User: Which surface does the binder cover here? The target is a bacterial Roadblock/LC7 domain-containing protein: MRRTDLPEFVGALEAPVERFAREAGLRLVLLINESGQVLAQRGFARALDVMGVASLGAGIQASSQALAVMLGERGFSHLHQGGAASQVFIGPFRTPAENLIVIAVFGEDSSLGLVQVFFGEFTGEVSRLPGWSAVRPTSDARAFERDLNAGLENLFGGASA

The starting design is a 68-residue minibinder: SSSGSLSSGEREEEEEVREVLILMLQAQISPGVSALNEMQRKGDNDPEKMEAILAIVRRARELVAALQ

Predicted structure:
């Protein structure tokens, strides 16, 4: 079995995110890490909007974790807030490599309950991707450089027509 | 189409993202308030912990006001 290169693994997140957005009826969705780095997104048209939501989302999750620690809790399972036209779901989850955070936006065509169901399926699917172990081999610097270069090319060089 | 003029679609998207940011901040306020209520219920009077939680809630409320 061939190992999965970093660019192919990052691209492997797109299908699960697309499926989650479609099945849960999401208008916008971001998948970020704890530092606010965007791994996948759907529905945003402007890069500044993505950056703003990602940055705030990472900060909110960090504050939420700090609140949980102060209360002697392990952490909140998710945050949710509804408004007049939109609802927001912020859900942290674990992967074999690092903790990730979903920020999902939905409206009248969905519900928190549906979002929670499909979030559970999404996080299970992502956490079981085989590429996580192949992306984090030993501390081989040459492998890291190849993976980094390929990942950057995938994120910035590949625009679909 | 984009010779420097905002379309109605672009204005609607900007308003949607602003609402999303407000909702995200409000989503943080609720657990902060709940944390304070839980401390009170448990008899936990640690002033540093209370002030840290209050700072989070106050900052989030200030940002909501700035976005409105």
């Amino acid at each position: 079995m061939r190992r999965t290169d970093l660019p192919e693994f990052v691209g492997a997140l797109e299908a699960p995110v697309e499926r989650f957005a479609r099945e849960a009826g999401l208008r916008l969705v971001l998948l970020i890490n704890e530092s606010g780095q965007v791994l996948a997104q759907r529905g945003f048209a402007r890069a500044l909007d993505v950056m703003g939501v990602a940055s705030l989302g990472a900060g909110i999750q960090a504050s939420s974790q700090a609140l949980a620690v102060m209360l002697g809790e392990r952490g909140f399972s998710h945050l949710h807030q509804g408004g007049a036209a939109s609802q927001v779901f912020i859900g942290p989850f674990r992967t074999p490599a690092e903790n990730l955070i979903v920020i999902a936006v939905f409206g009248e065509d969905s519900s928190l309950g549906l979002v929670q169901v499909f979030f559970g399926e999404f996080t299970g699917e992502v956490s079981r991707l085989p590429g996580w172990s192949a992306v984090r081999p030993t501390s081989d610097a040459r492998a890291f450089e190849r993976d980094l270069n390929a990942g950057l090319e995938n994120l910035f060089g590949g625009a679909s027509a | 189409s984009s010779s420097g003029s905002l379309s109605s679609g672009e204005r609607e998207e900007e308003e949607e993202v602003r609402e999303v940011l407000i909702l995200m901040l409000q989503a943080q306020i609720s657990p902060g308030v709940s944390a304070l209520n839980e401390m009170q219920r448990k008899g936990d009077n640690d002033p540093e912990k209370m002030e840290a939680i209050l700072a989070i809630v106050r900052r989030a409320r200030e940002l909501v006001a700035a976005l409105q």

Reply: It covers a largely hydrophobic face built from target helices, including Leu56, Ile60, Leu67 and Met70, and strands, including Leu79, Gln81 and Ile90. The binder's first helix runs along this face, and its second meets the area around target Met70. All structures and binding changes here are computed predictions, not observations. Each design is compared with the best so far, the incumbent.

User: Say we swap binder Gln26 to Glu. Gain, loss, or no real change?

Reply: No real change is predicted. Either side chain rests on target Gln81 from the first helix, and the added charge seems to matter little. The starting design remains the incumbent.

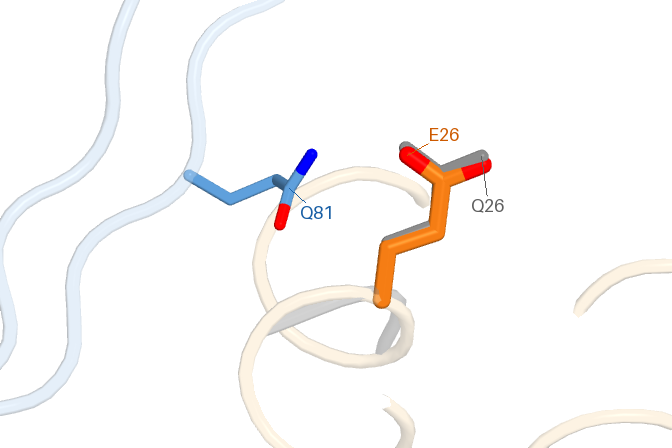
Gln26 to Glu beside target Gln81, with the old side chain gray, the new one orange and target residues blue. Dashes in these pictures mark polar contacts in a single prediction; a bond that most other predictions lack is treated as absent in the text.

User: What would you expect Glu16 to Arg to do to binding?

Reply: Probably weaken it greatly. Glu16, in the first helix, forms a salt bridge with target Arg27, while the variant has no reliable predicted placement. Bringing two positive charges together is a plausible cause.

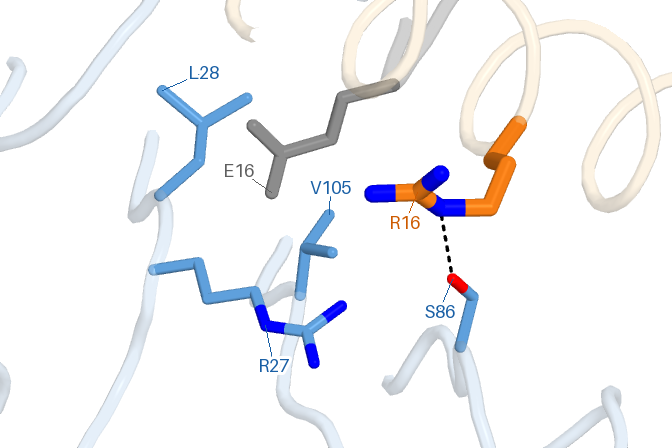
Glu16 to Arg near target Arg27 and Leu28.

User: Is a design with Gln26 to Arg and Ser30 to Gly a weaker or stronger partner?

Reply: Neither, as modelled. Arg26 still lies against target Gln81, and Gly30 gives up only serine's glancing contact with that residue. Neither swap is kept.

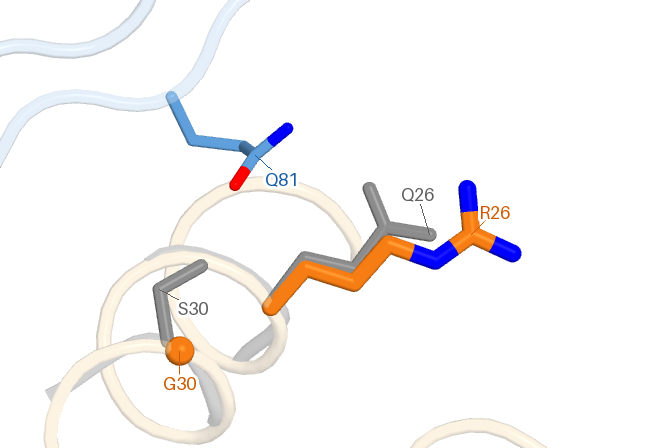
Gln26 to Arg and Ser30 to Gly beside target Gln81.

User: Label Ala27 to Gln as gain, loss or neutral.

Reply: A large predicted loss. Ala27, in the first helix, just grazes the target strand at Leu79, His80 and Gln81. With glutamine, no convincing complex emerges, perhaps because the longer side chain lacks room.

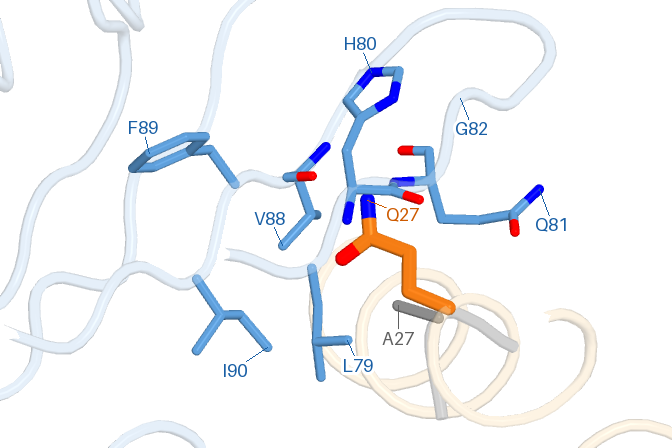
Ala27 to Gln, overlaid on the earlier pose, near target Leu79, His80 and Gln81.

User: Does Ala27 to Met improve binding, or is it a liability?

Reply: It's a severe liability in the prediction. Methionine packs against that strand and reaches target Val88 and Ile90, but binder Leu21, Met24 and Pro31 lose touch with target Leu56, Ile90 and Phe76, respectively. The bulk seems to disturb how the helix sits.

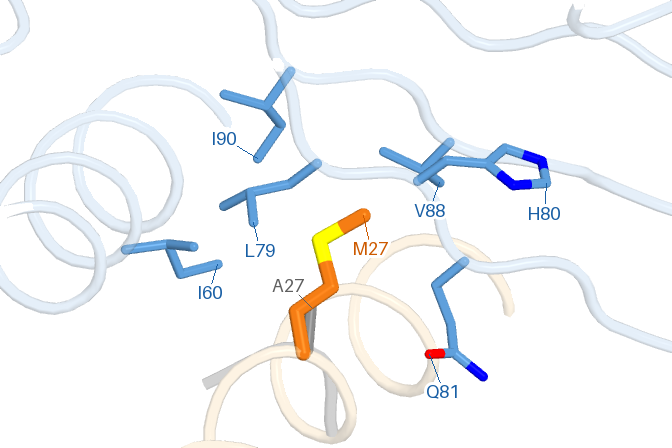
Ala27 to Met among target Leu79, Gln81, Val88 and Ile90.

User: How do Glu13 to Lys and Glu19 to Gln together alter the interaction?

Reply: They leave its predicted strength about the same. These first-helix glutamates hydrogen-bond to the backbone of target Ala45 and Ala85, respectively, and both bonds go. Lys13 still touches Ala45 and removes a like-charge pairing with target Asp49, which may compensate.

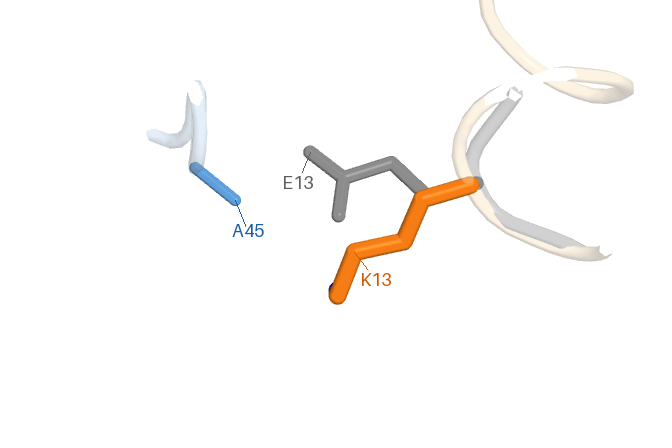
Glu13 to Lys beside target Ala45.

User: Suppose we swap Lys49 to His. Gain, loss, or no change?

Reply: A large loss is predicted. From the second helix, Lys49 lies along target Met70 and hydrogen-bonds to its backbone. The histidine design finds no dependable pose, possibly because a short ring cannot match lysine's reach.

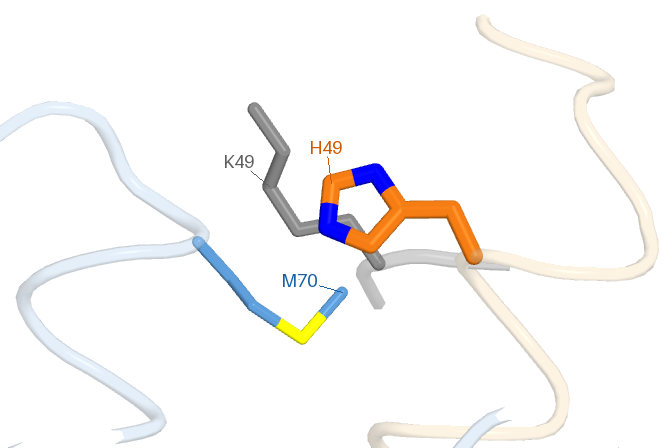
Lys49 to His beside target Met70.

User: What should Leu25 to Tyr with Pro47 to Gln do?

Reply: Probably weaken binding. Tyr25 keeps leucine's contact from the first helix to target Leu56, and position 47, in the second, has no steady target contact either way. The contacts don't explain the drop, and neither swap can be blamed alone.

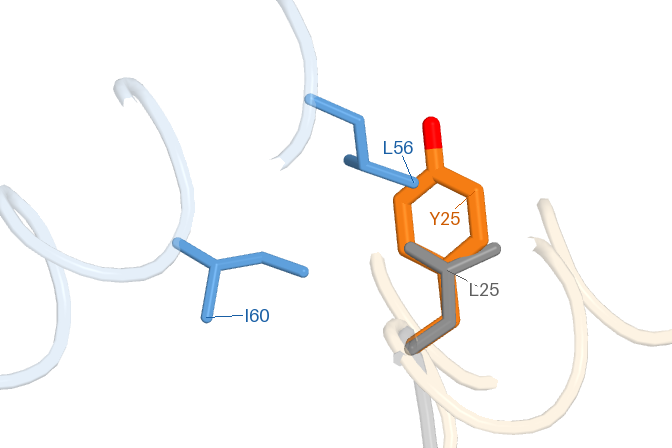
Leu25 to Tyr near target Leu56 and Ile60.

User: Is the Gln26 to Leu design weaker or stronger?

Reply: Apparently neither, by prediction. Leucine leans on target Gln81 as glutamine does, so this position seems indifferent to polarity.

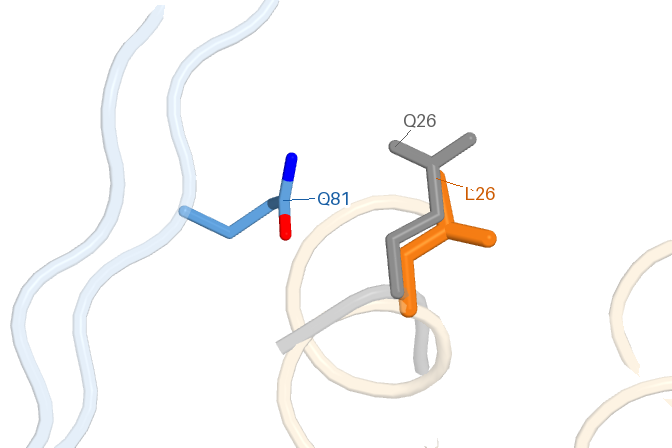
Gln26 to Leu beside target Gln81.

User: How would you label Ala27 to Tyr?

Reply: A large computed loss. Alanine's light touch on the target strand gives way to a design with no credible placement, consistent with a gap too tight for a ring.

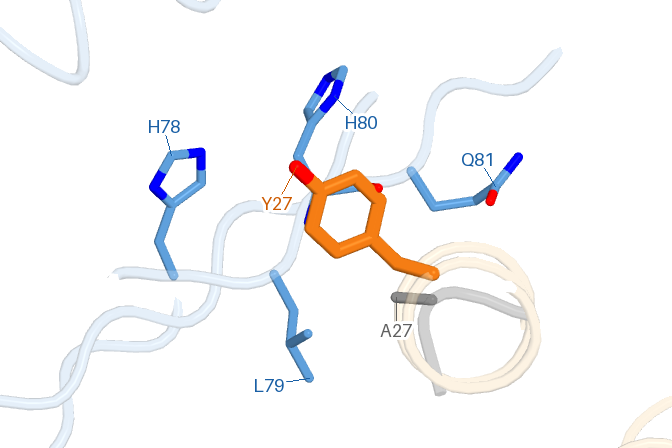
Ala27 to Tyr, overlaid on the earlier pose, near target Leu79, His80 and Gln81.

User: Is Glu16 to Tyr an improvement or a liability?

Reply: Neither; it's predicted to be neutral. The salt bridge to target Arg27 goes, but the ring settles on target Leu28. The bridge thus looks replaceable, and arginine's trouble here more likely comes from its charge. The incumbent is still the starting design.

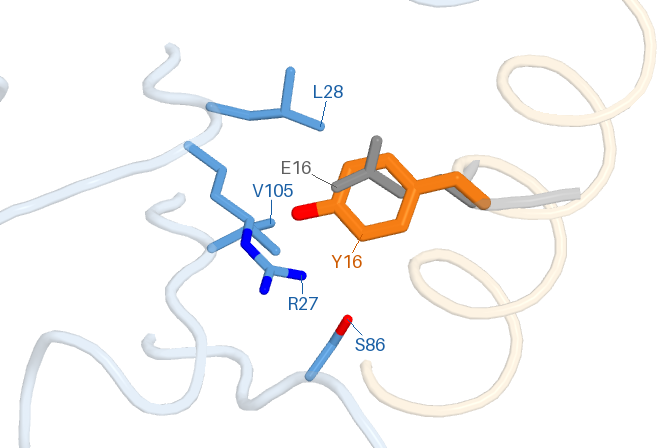
Glu16 to Tyr near target Arg27 and Leu28.

User: State how Leu21 to Met with Lys42 to Arg alters the interaction.

Reply: The predicted interaction is enhanced, and this design becomes the incumbent. In the first helix, Met21 keeps leucine's contact with target Leu56 but not Val53. Lys42 only skims target Leu71, whereas Arg42 hydrogen-bonds to its backbone and forms a salt bridge with target Glu73. Those bonds could explain the gain, though the swaps are not tested separately.

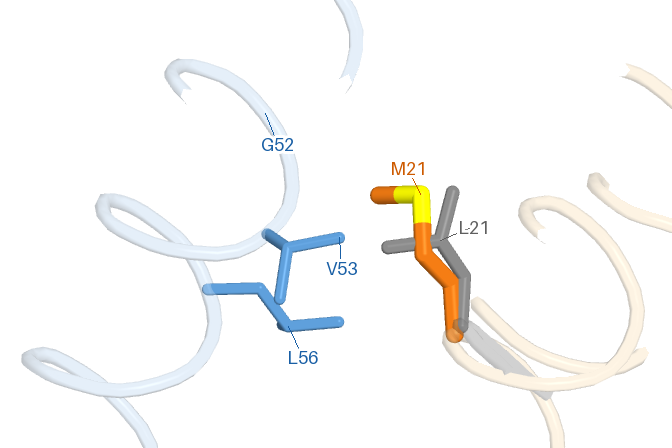
Leu21 to Met near target Gly52, Val53 and Leu56.

User: Say we put Ala27 to Leu into that incumbent. Gain, loss, or no change?

Reply: A large predicted loss. Leucine presses on the strand that alanine grazes and reaches target Ile90, while binder Pro31, Ala52 and Ile56 lose target Phe76, Met70 and Leu67, respectively. Extra bulk again seems to unseat contacts elsewhere.

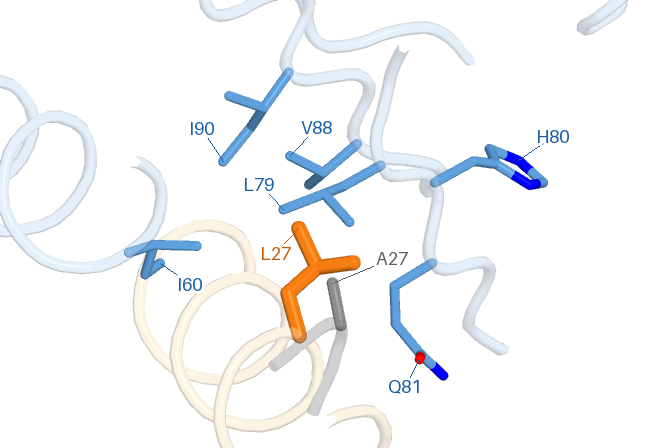
Ala27 to Leu among target Leu79, His80, Gln81 and Ile90.

User: What do you expect from Ile53 to Phe?

Reply: Probably weaker binding. Ile53, in the second helix, sits against target Leu67 and Met70. Phenylalanine keeps both and adds target Leu71, so the contacts alone don't account for it; the ring may fit awkwardly.

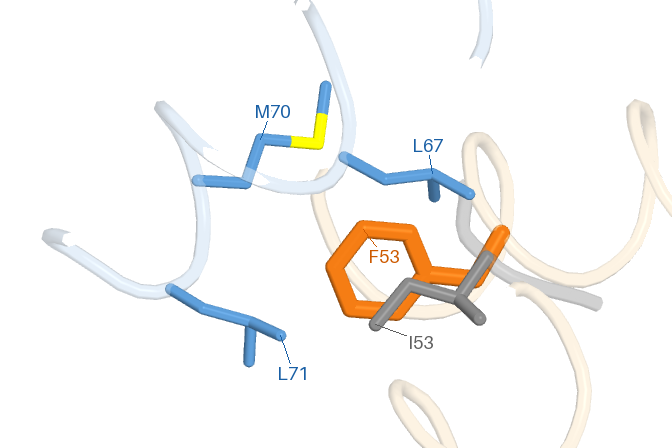
Ile53 to Phe against target Leu67, Met70 and Leu71.

User: Does Ile53 to Thr make a weaker or stronger partner?

Reply: Neither, in the model. Threonine, branched like isoleucine but smaller, holds target Leu67 and lets go of Met70. The site seems to accept less bulk more readily than more. Ile53 stays.

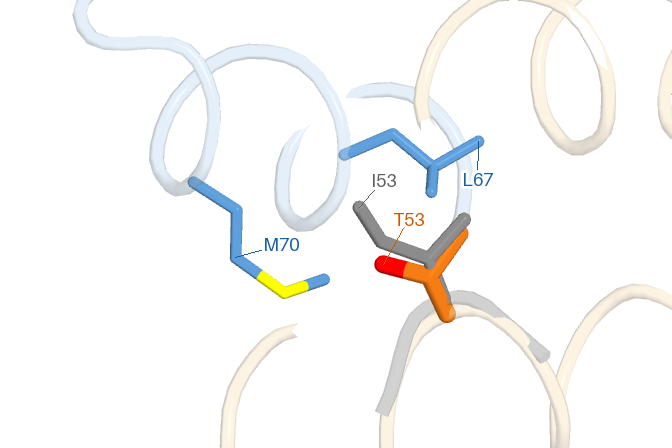
Ile53 to Thr near target Leu67 and Met70.

User: Label Leu23 to Ile with Ile56 to Leu.

Reply: A predicted loss. In the first helix, Ile23 retains leucine's contacts with target Gln81, Gly83, Ser86 and Val88 and adds Gly82. In the second, Leu56 keeps target Leu67 and adds Ser63. Altered branching may spoil the fit, but the contacts show neither why nor which swap is responsible.

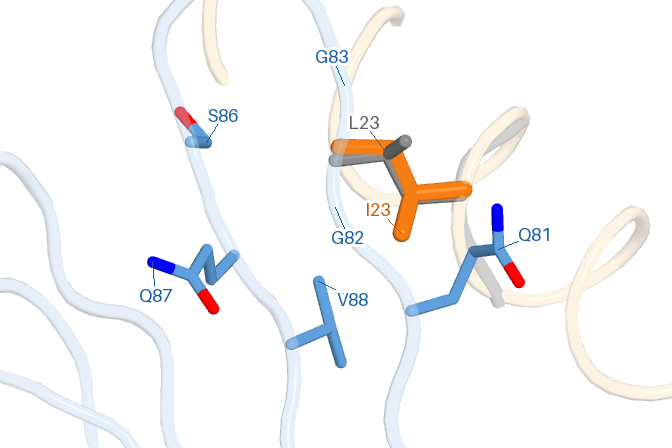
Leu23 to Ile near target Gln81, Gly82, Gly83, Ser86 and Val88.

User: Does Leu25 to Lys help or hurt?

Reply: It's a severe predicted liability. Leu25 rests on target Leu56, and with lysine the binder has no trustworthy pose. This hydrophobic contact may tolerate polar groups poorly, which would also fit the tyrosine design.

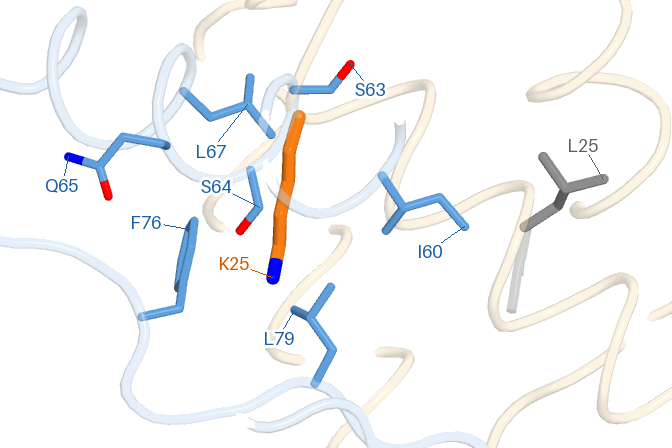
Leu25 to Lys, overlaid on the earlier pose, with target Ile60, Ser63, Ser64 and Leu67.

User: How does Pro31 to Glu alter the interaction?

Reply: It is enhanced in the prediction, and the swap joins Met21 and Arg42 in a new incumbent. Pro31 touches target Phe76; Glu31 instead hydrogen-bonds to target Ser64 and lies against Leu67 and Leu79. Its carboxylate suits the serine hydroxyl, and removing proline may also steady the first helix.

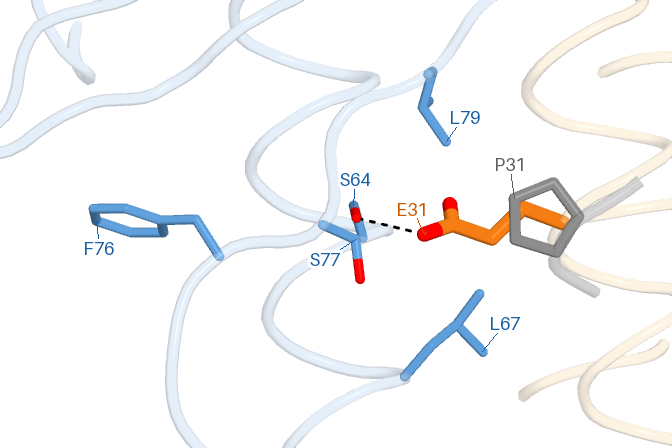
Pro31 to Glu among target Ser64, Leu67, Phe76 and Leu79.

User: Say we swap Glu14 to Ser and Gln26 to Glu. Gain, loss, or no change?

Reply: No real change is predicted. Early in the first helix, Ser14 turns a faint contact with target Arg46 into a hydrogen bond, while Glu26 stays on target Gln81. The incumbent stands.

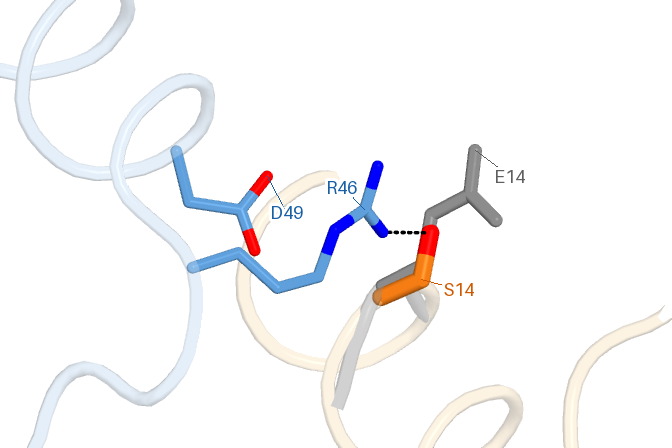
Glu14 to Ser near target Arg46 and Asp49.

User: Which design is best overall?

Reply: The one carrying Leu21 to Met, Pro31 to Glu and Lys42 to Arg: SSSGSLSSGEREEEEEVREVMILMLQAQISEGVSALNEMQRRGDNDPEKMEAILAIVRRARELVAALQ

It is predicted to bind far better than the start, with a confidently modelled interface. Here Arg42 keeps its hydrogen bond to the backbone of target Leu71, though the Glu73 salt bridge no longer appears.

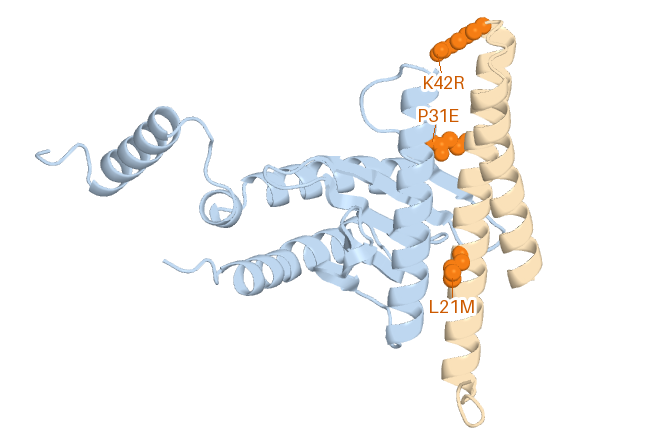
The final complex, with the target pale blue, the binder pale orange and side chains changed from the start as orange spheres.

User: So what does this target want from a binder?

Reply: The predictions favor a hydrophobic helix face: binder Met21, Met24 and Leu25 around target Leu56, with Val20 and Leu23 on the strands, and Ile53 and Ile56 from the second helix on target Leu67. Around that core they favor long polar side chains: binder Gln28 and Glu31 bonding to target Ser63 and Ser64, and Arg42 and Lys49 reaching the backbone of target Leu71 and Met70.

Binder position 26 is permissive, and 16 accepts glutamate or tyrosine. The predictions argue against arginine at 16, lysine at 25, histidine at 49 and phenylalanine at 53. Most consistently, they favor keeping binder position 27 as small as alanine.